Biochemist: The target is a HEAT repeat domain-containing protein from Streptosporangiaceae.

Target sequence: MEVVKDYPDTRFGVALNKTVPIEVLRELARDKDSRVRSMVAPKNKATADILASLADDEDEGIHQQVAGHTNTPTEVVVPLLEDSWEEVRQMARWNLARRGHSIE

Starting binder: MSIKELLEKLLAKIEKSKKDEIDFDEIDAEDIQELIFMVYGEKRIDEGIRKYNKFLRKIAENNGKISKKEFKEFLEEILKKQ

In silico complex, binder last:
């Protein structure tokens, strides 16, 4: 979406819209501004591919949000058990535990 | 939706629980992000994001749980920045 990339105000507003198209969220998940990407990470409609992309993000706060997300695939959460930040590892353990996975 | 209405929505959801502690999966992270944007706006969104990430860290450290009191204190902390 051309307008979204050129106007940060617009990109934040678009991300907050609960009816935002998933393709637009996918574009926003790749935005150069980590603040925009942080607005995408907690979206209830974030898809598995969006969350997998965000799990590799340079921003550790985004890793934290992904590690705790209901929709993050188990195979994406598991590598976060080895994340460099302890709080990300802790959130990953919680998320896997609530899914019935034994993380001992 | 107004700030007041969003706060009422967030609080109503946790007040339905009879437990003192709530699990993070009972919290609508998207509603919290909406509240943060409404309070901080674009210019101060960095502050809001940092507060949210600190909140997540506290939840992670407490095995995915937070007390109702602590959750209300977090919401009040967000609002103080207006």
């Amino acid at each position: 979406m051309e307008v979204v990339k050129d106007y940060p105000d617009t990109r934040f507003g678009v991300a907050l819209n609960k009816t935002v198209p998933i393709e637009v969220l996918r574009e926003l998940a790749r935005d150069k501004d980590s603040r925009v990407r942080s607005m995408v990470a907690p979206k209830n409609k974030a898809t598995a591919d969006i969350l997998a992309s965000l799990a590799d993000d340079e921003d550790e706060g985004i890793h934290q949000q992904v590690a705790g997300h209901t929709n993050t695939p188990t195979e994406v959460v598991v590598p976060l058990l080895e994340d460099s930040w302890e709080e990300v590892r802790q959130m990953a353990r919680w998320n896997l535990a609530r899914r019935g996975h034994s993380i001992e | 939706m107004s700030i007041k209405e969003l706060l009422e929505k967030l609080l109503a959801k946790i007040e339905k629980s009879k437990k003192d502690e709530i699990d993070f999966d009972e919290i609508d992270a998207e509603d919290i992000q909406e509240l943060i944007f409404m309070v901080y706006g674009e210019k101060r969104i960095d502050e809001g994001i940092r507060k949210y990430n600190k909140f997540l860290r506290k939840i992670a450290e407490n095995n995915g749980k937070i007390s109702k009191k602590e959750f209300k204190e977090f919401l009040e902390e967000i609002l103080k920045k207006q």

Structural biologist: All the structures here, and every verdict on whether binding rises, falls or holds, are computed rather than measured.

Biochemist: The first step is E30Q/Y52L. In binder helix 2, E30 forms a salt bridge with target K43 and hydrogen bonds with N44. In helix 3, Y52 rests against target Q65. Is weaker binding predicted?

Structural biologist: Yes, weaker. Q30 keeps its hydrogen bond to N44's backbone but loses the side-chain one and the salt bridge, while L52 shifts to target P42. Losing the charge may matter, though either edit could be responsible.

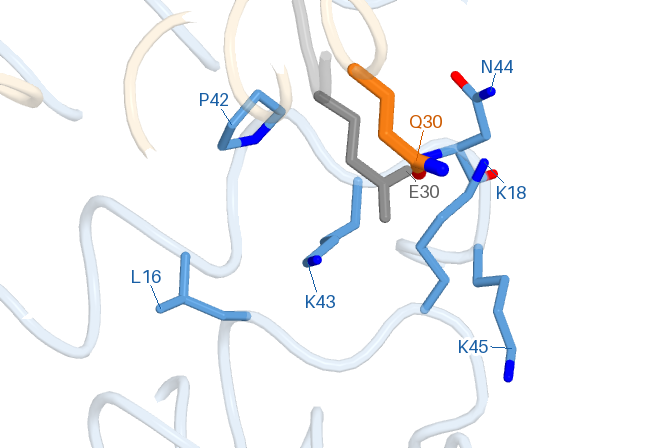
E30Q near target K43 and N44, with the old side chain gray, the new one orange and target residues blue. Only one of the repeated predictions is pictured each time, with dashes for its possible hydrogen bonds; a bond that most other predictions lack is treated as absent in the text.

Biochemist: Next is D23N/E42Q/I49V/R57M. D23 grazes target W94, loop residue E42 touches F12, I49 meets R35 and S38, and R57 pairs with E87. Is the forecast beneficial, detrimental or neutral?

Structural biologist: Neutral, so the parent stays. N23 hydrogen bonds to target W94 and V49 keeps its neighbours, but Q42 loosens from F12, and M57 lies against W85 and E87 without a salt bridge. Gains and losses may cancel.

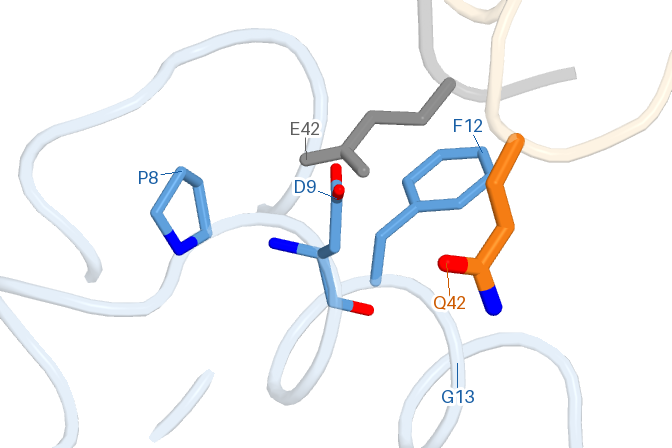
E42Q near target D9, F12 and G13.

Biochemist: In helix 1, K9 sits near the like-charged target K18, while A29 in helix 2 skims target P42. Is K9I/A29L worth synthesizing for tighter binding?

Structural biologist: No, it is predicted to bind worse. I9 removes the repulsion but finds no partner, and L29 still only skims. Binder L56 slips off target M91, though the contacts offer no clear explanation.

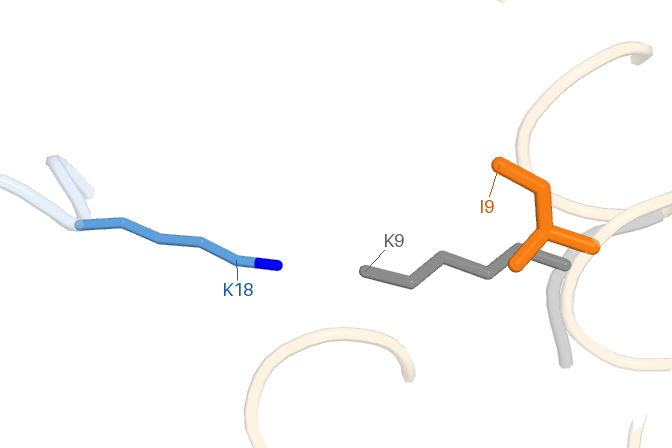
K9I near target K18.

Biochemist: Consider D23K/F37Y/E42L/N53A. D23 grazes target W94, F37 in helix 2 covers F12 and L16, E42 touches F12, and N53 hydrogen bonds to Q65. Does this hurt predicted binding?

Structural biologist: Yes, badly. K23 loses contact, Y37 and L42 both leave target F12, and A53 bonds only through its backbone, to Q64. Uncovering the hydrophobic F12 is a plausible cost, but no edit is isolated.

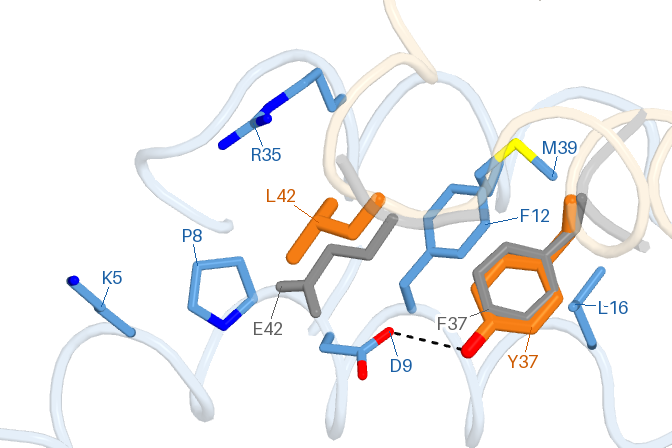
F37Y and E42L near target D9, F12 and L16.

Biochemist: In E30D/E34L/F37W/R57E, the original E30 holds target K43 and N44, E34 brushes L16 and K18, F37 covers F12 and L16, and R57 pairs with E87. Should I expect a weaker binder?

Structural biologist: Yes, the prediction is weaker. D30 keeps the polar bonds, W37 keeps both neighbours, and L34 only brushes target L16. E57 puts an acid against target E87, which may be unfavorable.

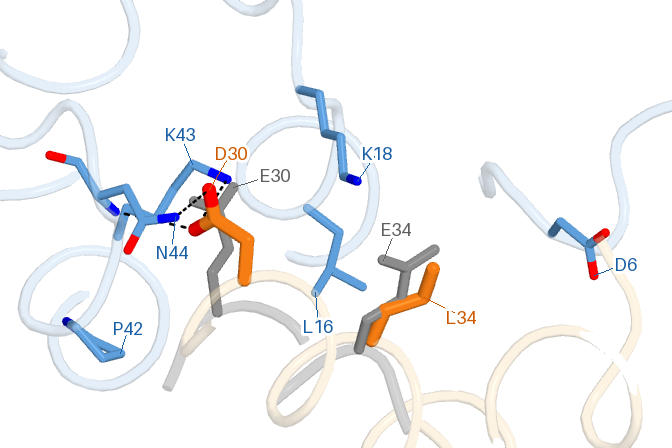
E30D and E34L near target L16, K18, K43 and N44.

Biochemist: Late in helix 3, A60 nestles against target Q90 and M91, and E61 just reaches Q90. Which label does A60L/E61F get?

Structural biologist: Strongly detrimental, by prediction. No reliable bound arrangement emerges, so there are no new contacts to read. Leucine may be too bulky for alanine's space.

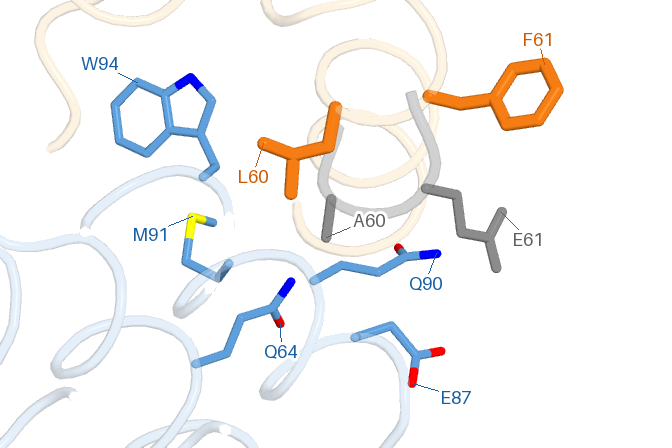
A60L and E61F near target Q90, M91 and W94.

Biochemist: E30I/F37L/D46L/R57Q replaces the residues facing target K43 and N44, F12 and L16, R35, and E87, respectively. Is it worth making?

Structural biologist: No, it probably binds far worse, and its placement on the target is uncertain. Removing charged partners and an aromatic ring together may take away too much.

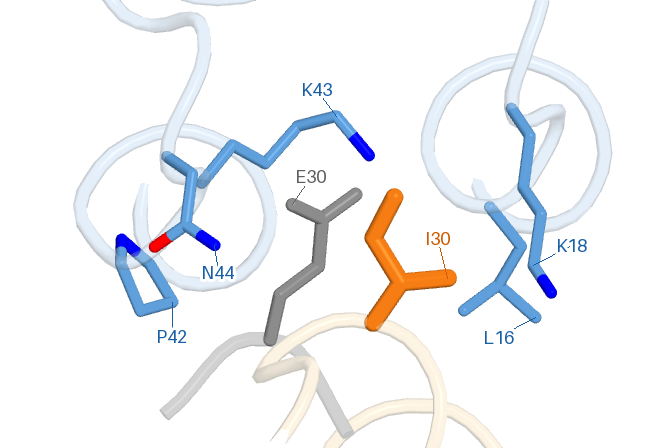
E30I near target K18, K43 and N44.

Biochemist: Loop residue D25 leans on target W94, and E61 just reaches Q90. Does D25M/E61Y hurt?

Structural biologist: No, predicted binding is essentially unchanged, and the parent stays. M25 spreads across target T70, W94 and R98, and Y61 across E86, E87 and Q90. More touching surface alone seems insufficient.

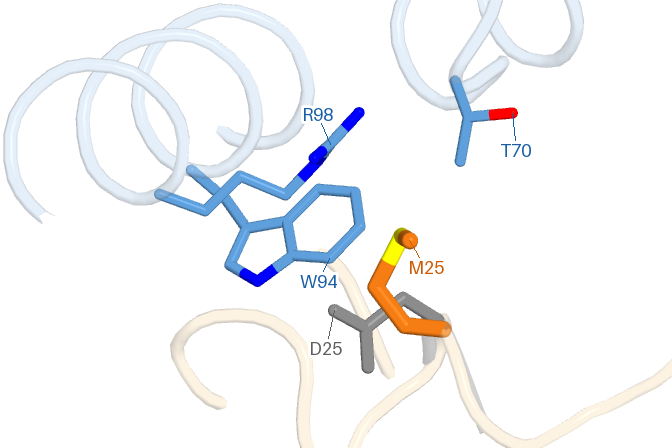
D25M near target T70, W94 and R98.

Biochemist: In helix 3, D46 lies against target R35, and E61 still only approaches Q90. Might D46S/E61R weaken binding?

Structural biologist: It is predicted to be stronger, in fact, and becomes the parent. S46 hydrogen bonds to target R35, and R61 forms a salt bridge with E87. A base plausibly suits that acidic patch better than glutamate, but either edit could supply the gain.

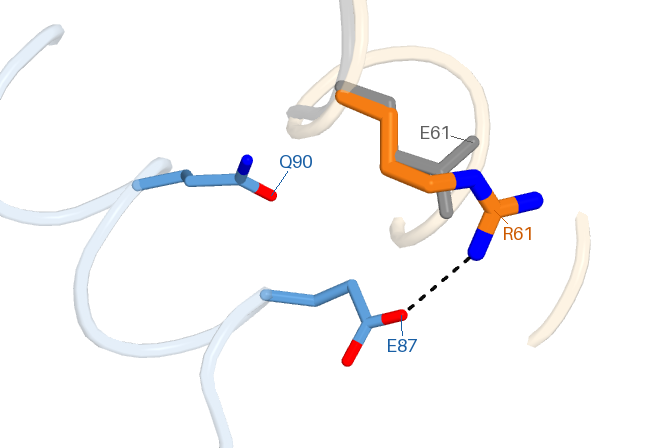
E61R near target E87 and Q90.

Biochemist: In this parent, Q33 in helix 2 touches target L16, M39 and P42 and hydrogen bonds to M39's backbone. R57 lies along W85 and E87. How would you label Q33L/R57M?

Structural biologist: Neutral in the prediction, so neither is kept. L33 retains target M39 and P42, and M57 retains both neighbours. Glutamine's hydrogen bond appears dispensable, perhaps offset by new salt bridges from binder E30 and E34 to target K18.

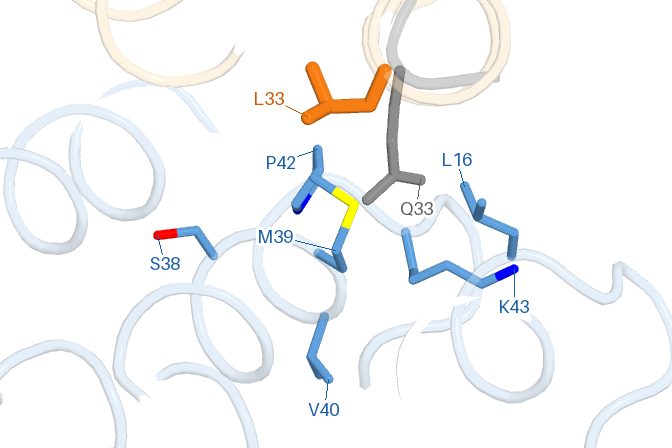
Q33L near target L16, M39 and P42.

Biochemist: D23, on the binder's strand, now hydrogen bonds to target W94, and R61 pairs with E87. Does D23V/R61F merit synthesis?

Structural biologist: Probably not; computed binding looks unchanged. V23 still touches target W94, and F61 lies across E86, E87 and Q90. Binder R57 resumes its salt bridge with E87, which may compensate.

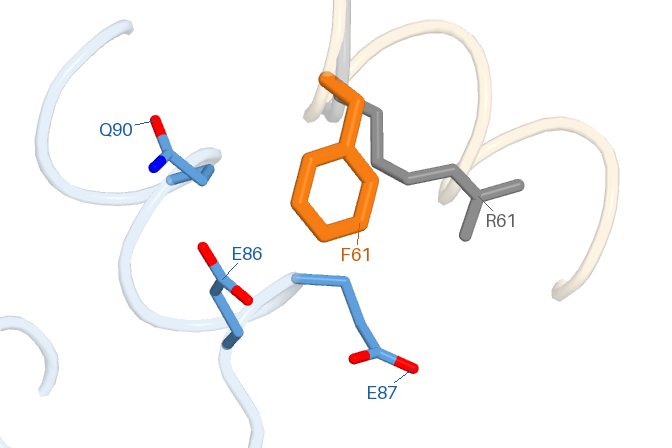
R61F near target E86, E87 and Q90.

Biochemist: Two loop residues make only glancing contact, D28 with target N44 and G64 with W94. Does D28H/G64W harm binding?

Structural biologist: Yes, severely in the prediction, leaving no trustworthy complex. Tryptophan might crowd the target or distort a loop that needs glycine, but I cannot separate that from the histidine's effect.

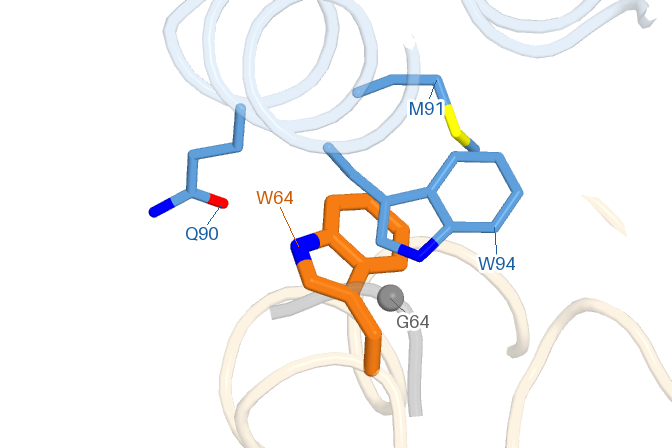
G64W near target Q90, M91 and W94.

Biochemist: Q33 still contacts target L16, M39 and P42, while E42 touches T10 and F12. Would Q33M/E42P give a weaker binder?

Structural biologist: No, a stronger one is predicted, and it becomes the parent. M33 sits against target M39 and P42, and the binder's new proline against F12. Binder E30 and E34 also pair with target K18. Leucine at 33 gives similar contacts without a gain, hinting that proline helps, perhaps by stiffening the loop.

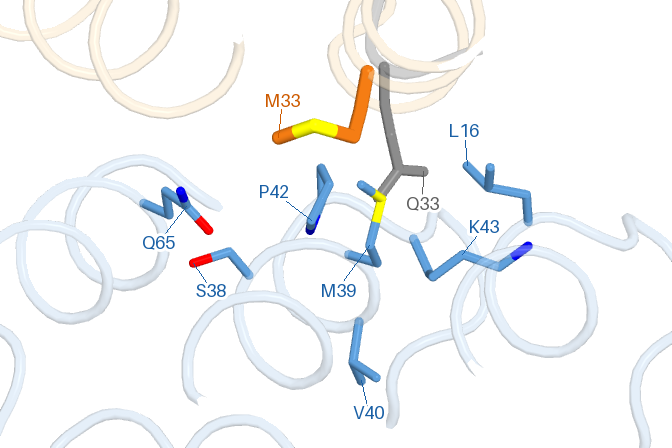
Q33M near target L16, M39 and P42.

Biochemist: A60 now fits against target E87 and M91, and R61 pairs with E87. What label goes on A60P/R61L?

Structural biologist: Heavily detrimental, as modelled. P60 touches target Q90, M91 and W94, L61 loses the salt bridge, and binder D25 leaves W94. Since position 61 tolerates uncharged residues in other steps, I suspect proline disrupts helix 3.

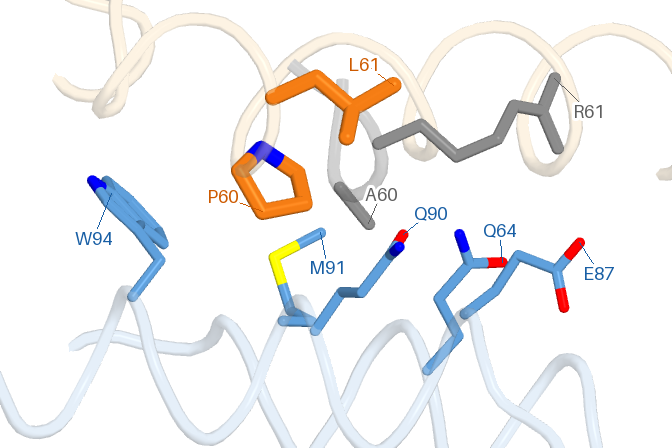
A60P and R61L near target E87, Q90, M91 and W94.

Biochemist: The binder's own K18, in a loop, has no lasting target contact, and I49 meets target R35 and S38. Is K18E/I49V worth making?

Structural biologist: Probably not; predicted binding holds level. E18 stays clear of the target, and V49 keeps only S38. Binder S46 regains its hydrogen bond to target R35, possibly covering for the shorter side chain.

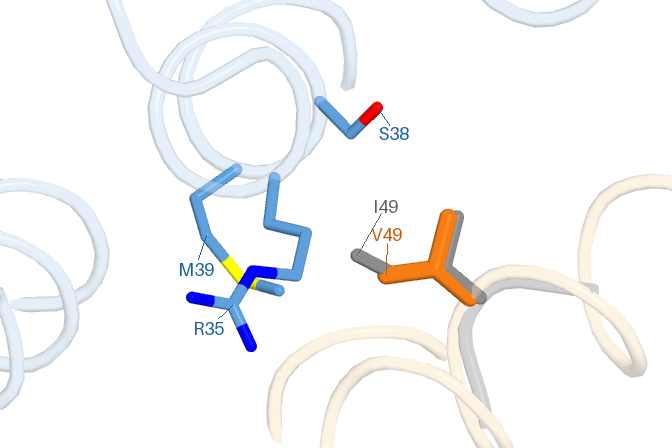
I49V near target R35, S38 and M39.

Biochemist: Take D25H/A29M/L56V/K80A. D25 touches target W94 and pairs with R98, A29 skims P42, and L56 meets Q64, Q65 and M91. K80, in helix 4, has no steady partner. Does this hurt?

Structural biologist: No, it is predicted to help, and all four carry forward. H25 lies against target T70, W94 and R98, hydrogen bonding to T70, R98 and G68's backbone, while binder D23 takes over the R98 salt bridge. M29 hardly engages, V56 keeps only Q64, and A80 stays clear. Histidine's polar ring is the likeliest contributor, since methionine reaches similar neighbours without those bonds or a gain, but that is an inference.

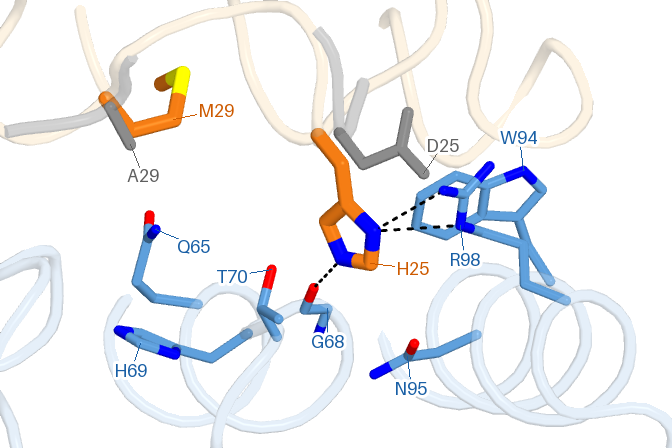
D25H and A29M near target Q65, G68, T70, W94 and R98.

Biochemist: Now D23Y/D31E/I49V/R57Y. D23 pairs with target R98, D31 with K18 and R57 with E60, while I49 meets R35 and S38. Is the expected binding weaker?

Structural biologist: Yes, far weaker by prediction. Y23 loses contact, E31 and V49 make only faint ones, and Y57 shifts to target E87 and Q90. Binder H25 also loses its bonds to target G68 and T70. Valine at 49 is tolerated earlier, so the broken salt bridges and disturbed histidine are likelier causes.

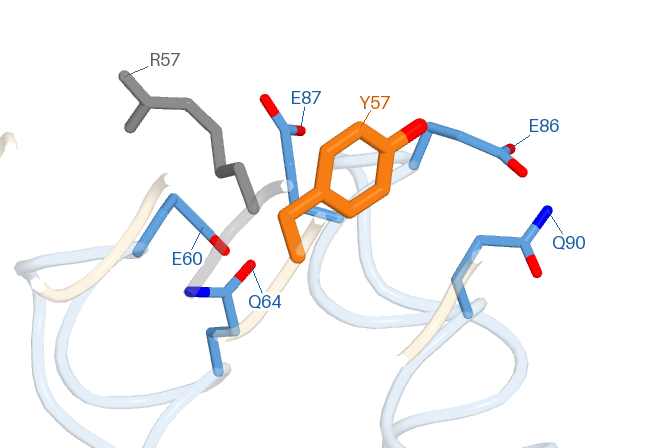
R57Y near target E60, Q64, E87 and Q90.

Biochemist: Which design is best overall?

Structural biologist: The one carrying D25H/A29M/Q33M/E42P/D46S/L56V/E61R/K80A. It is predicted to bind far better than the start, with a confidently modelled interface.

Final binder: MSIKELLEKLLAKIEKSKKDEIDFHEIDMEDIMELIFMVYGPKRISEGIRKYNKFVRKIARNNGKISKKEFKEFLEEILAKQ

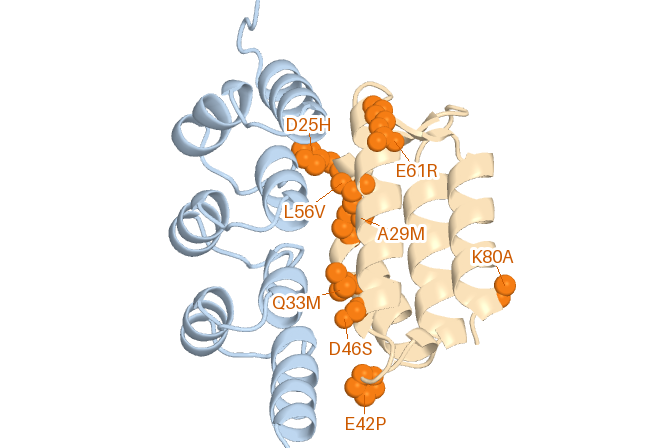
The whole final complex, with the target pale blue, the binder pale orange and side chains that differ from the start as orange spheres.

Biochemist: So what does this target want from a binder?

Structural biologist: The predictions favor a nonpolar middle flanked by matched charges, though edits come in groups, so individual roles are inferred. Binder M33, F37, P42 and I45 cover the target's hydrophobic F12, L16 and M39, with isoleucine or valine at 49 beside S38. Acids at binder 30, 31 and 34 meet target K18, with E30 also holding K43 and N44.

Around target W94, the favored binder residues are an aromatic F24, histidine at 25 to bond with G68, T70 and R98, and aspartate at 23 to pair with R98. Arginines at binder 57 and 61 suit target E60 and E87, although either can be replaced without a predicted loss in some combinations.

The predictions favor keeping binder A60 and G64 small, and avoiding proline in helix 3, an acid at 57, loss of the charge at 30, or removal of several salt bridges at once.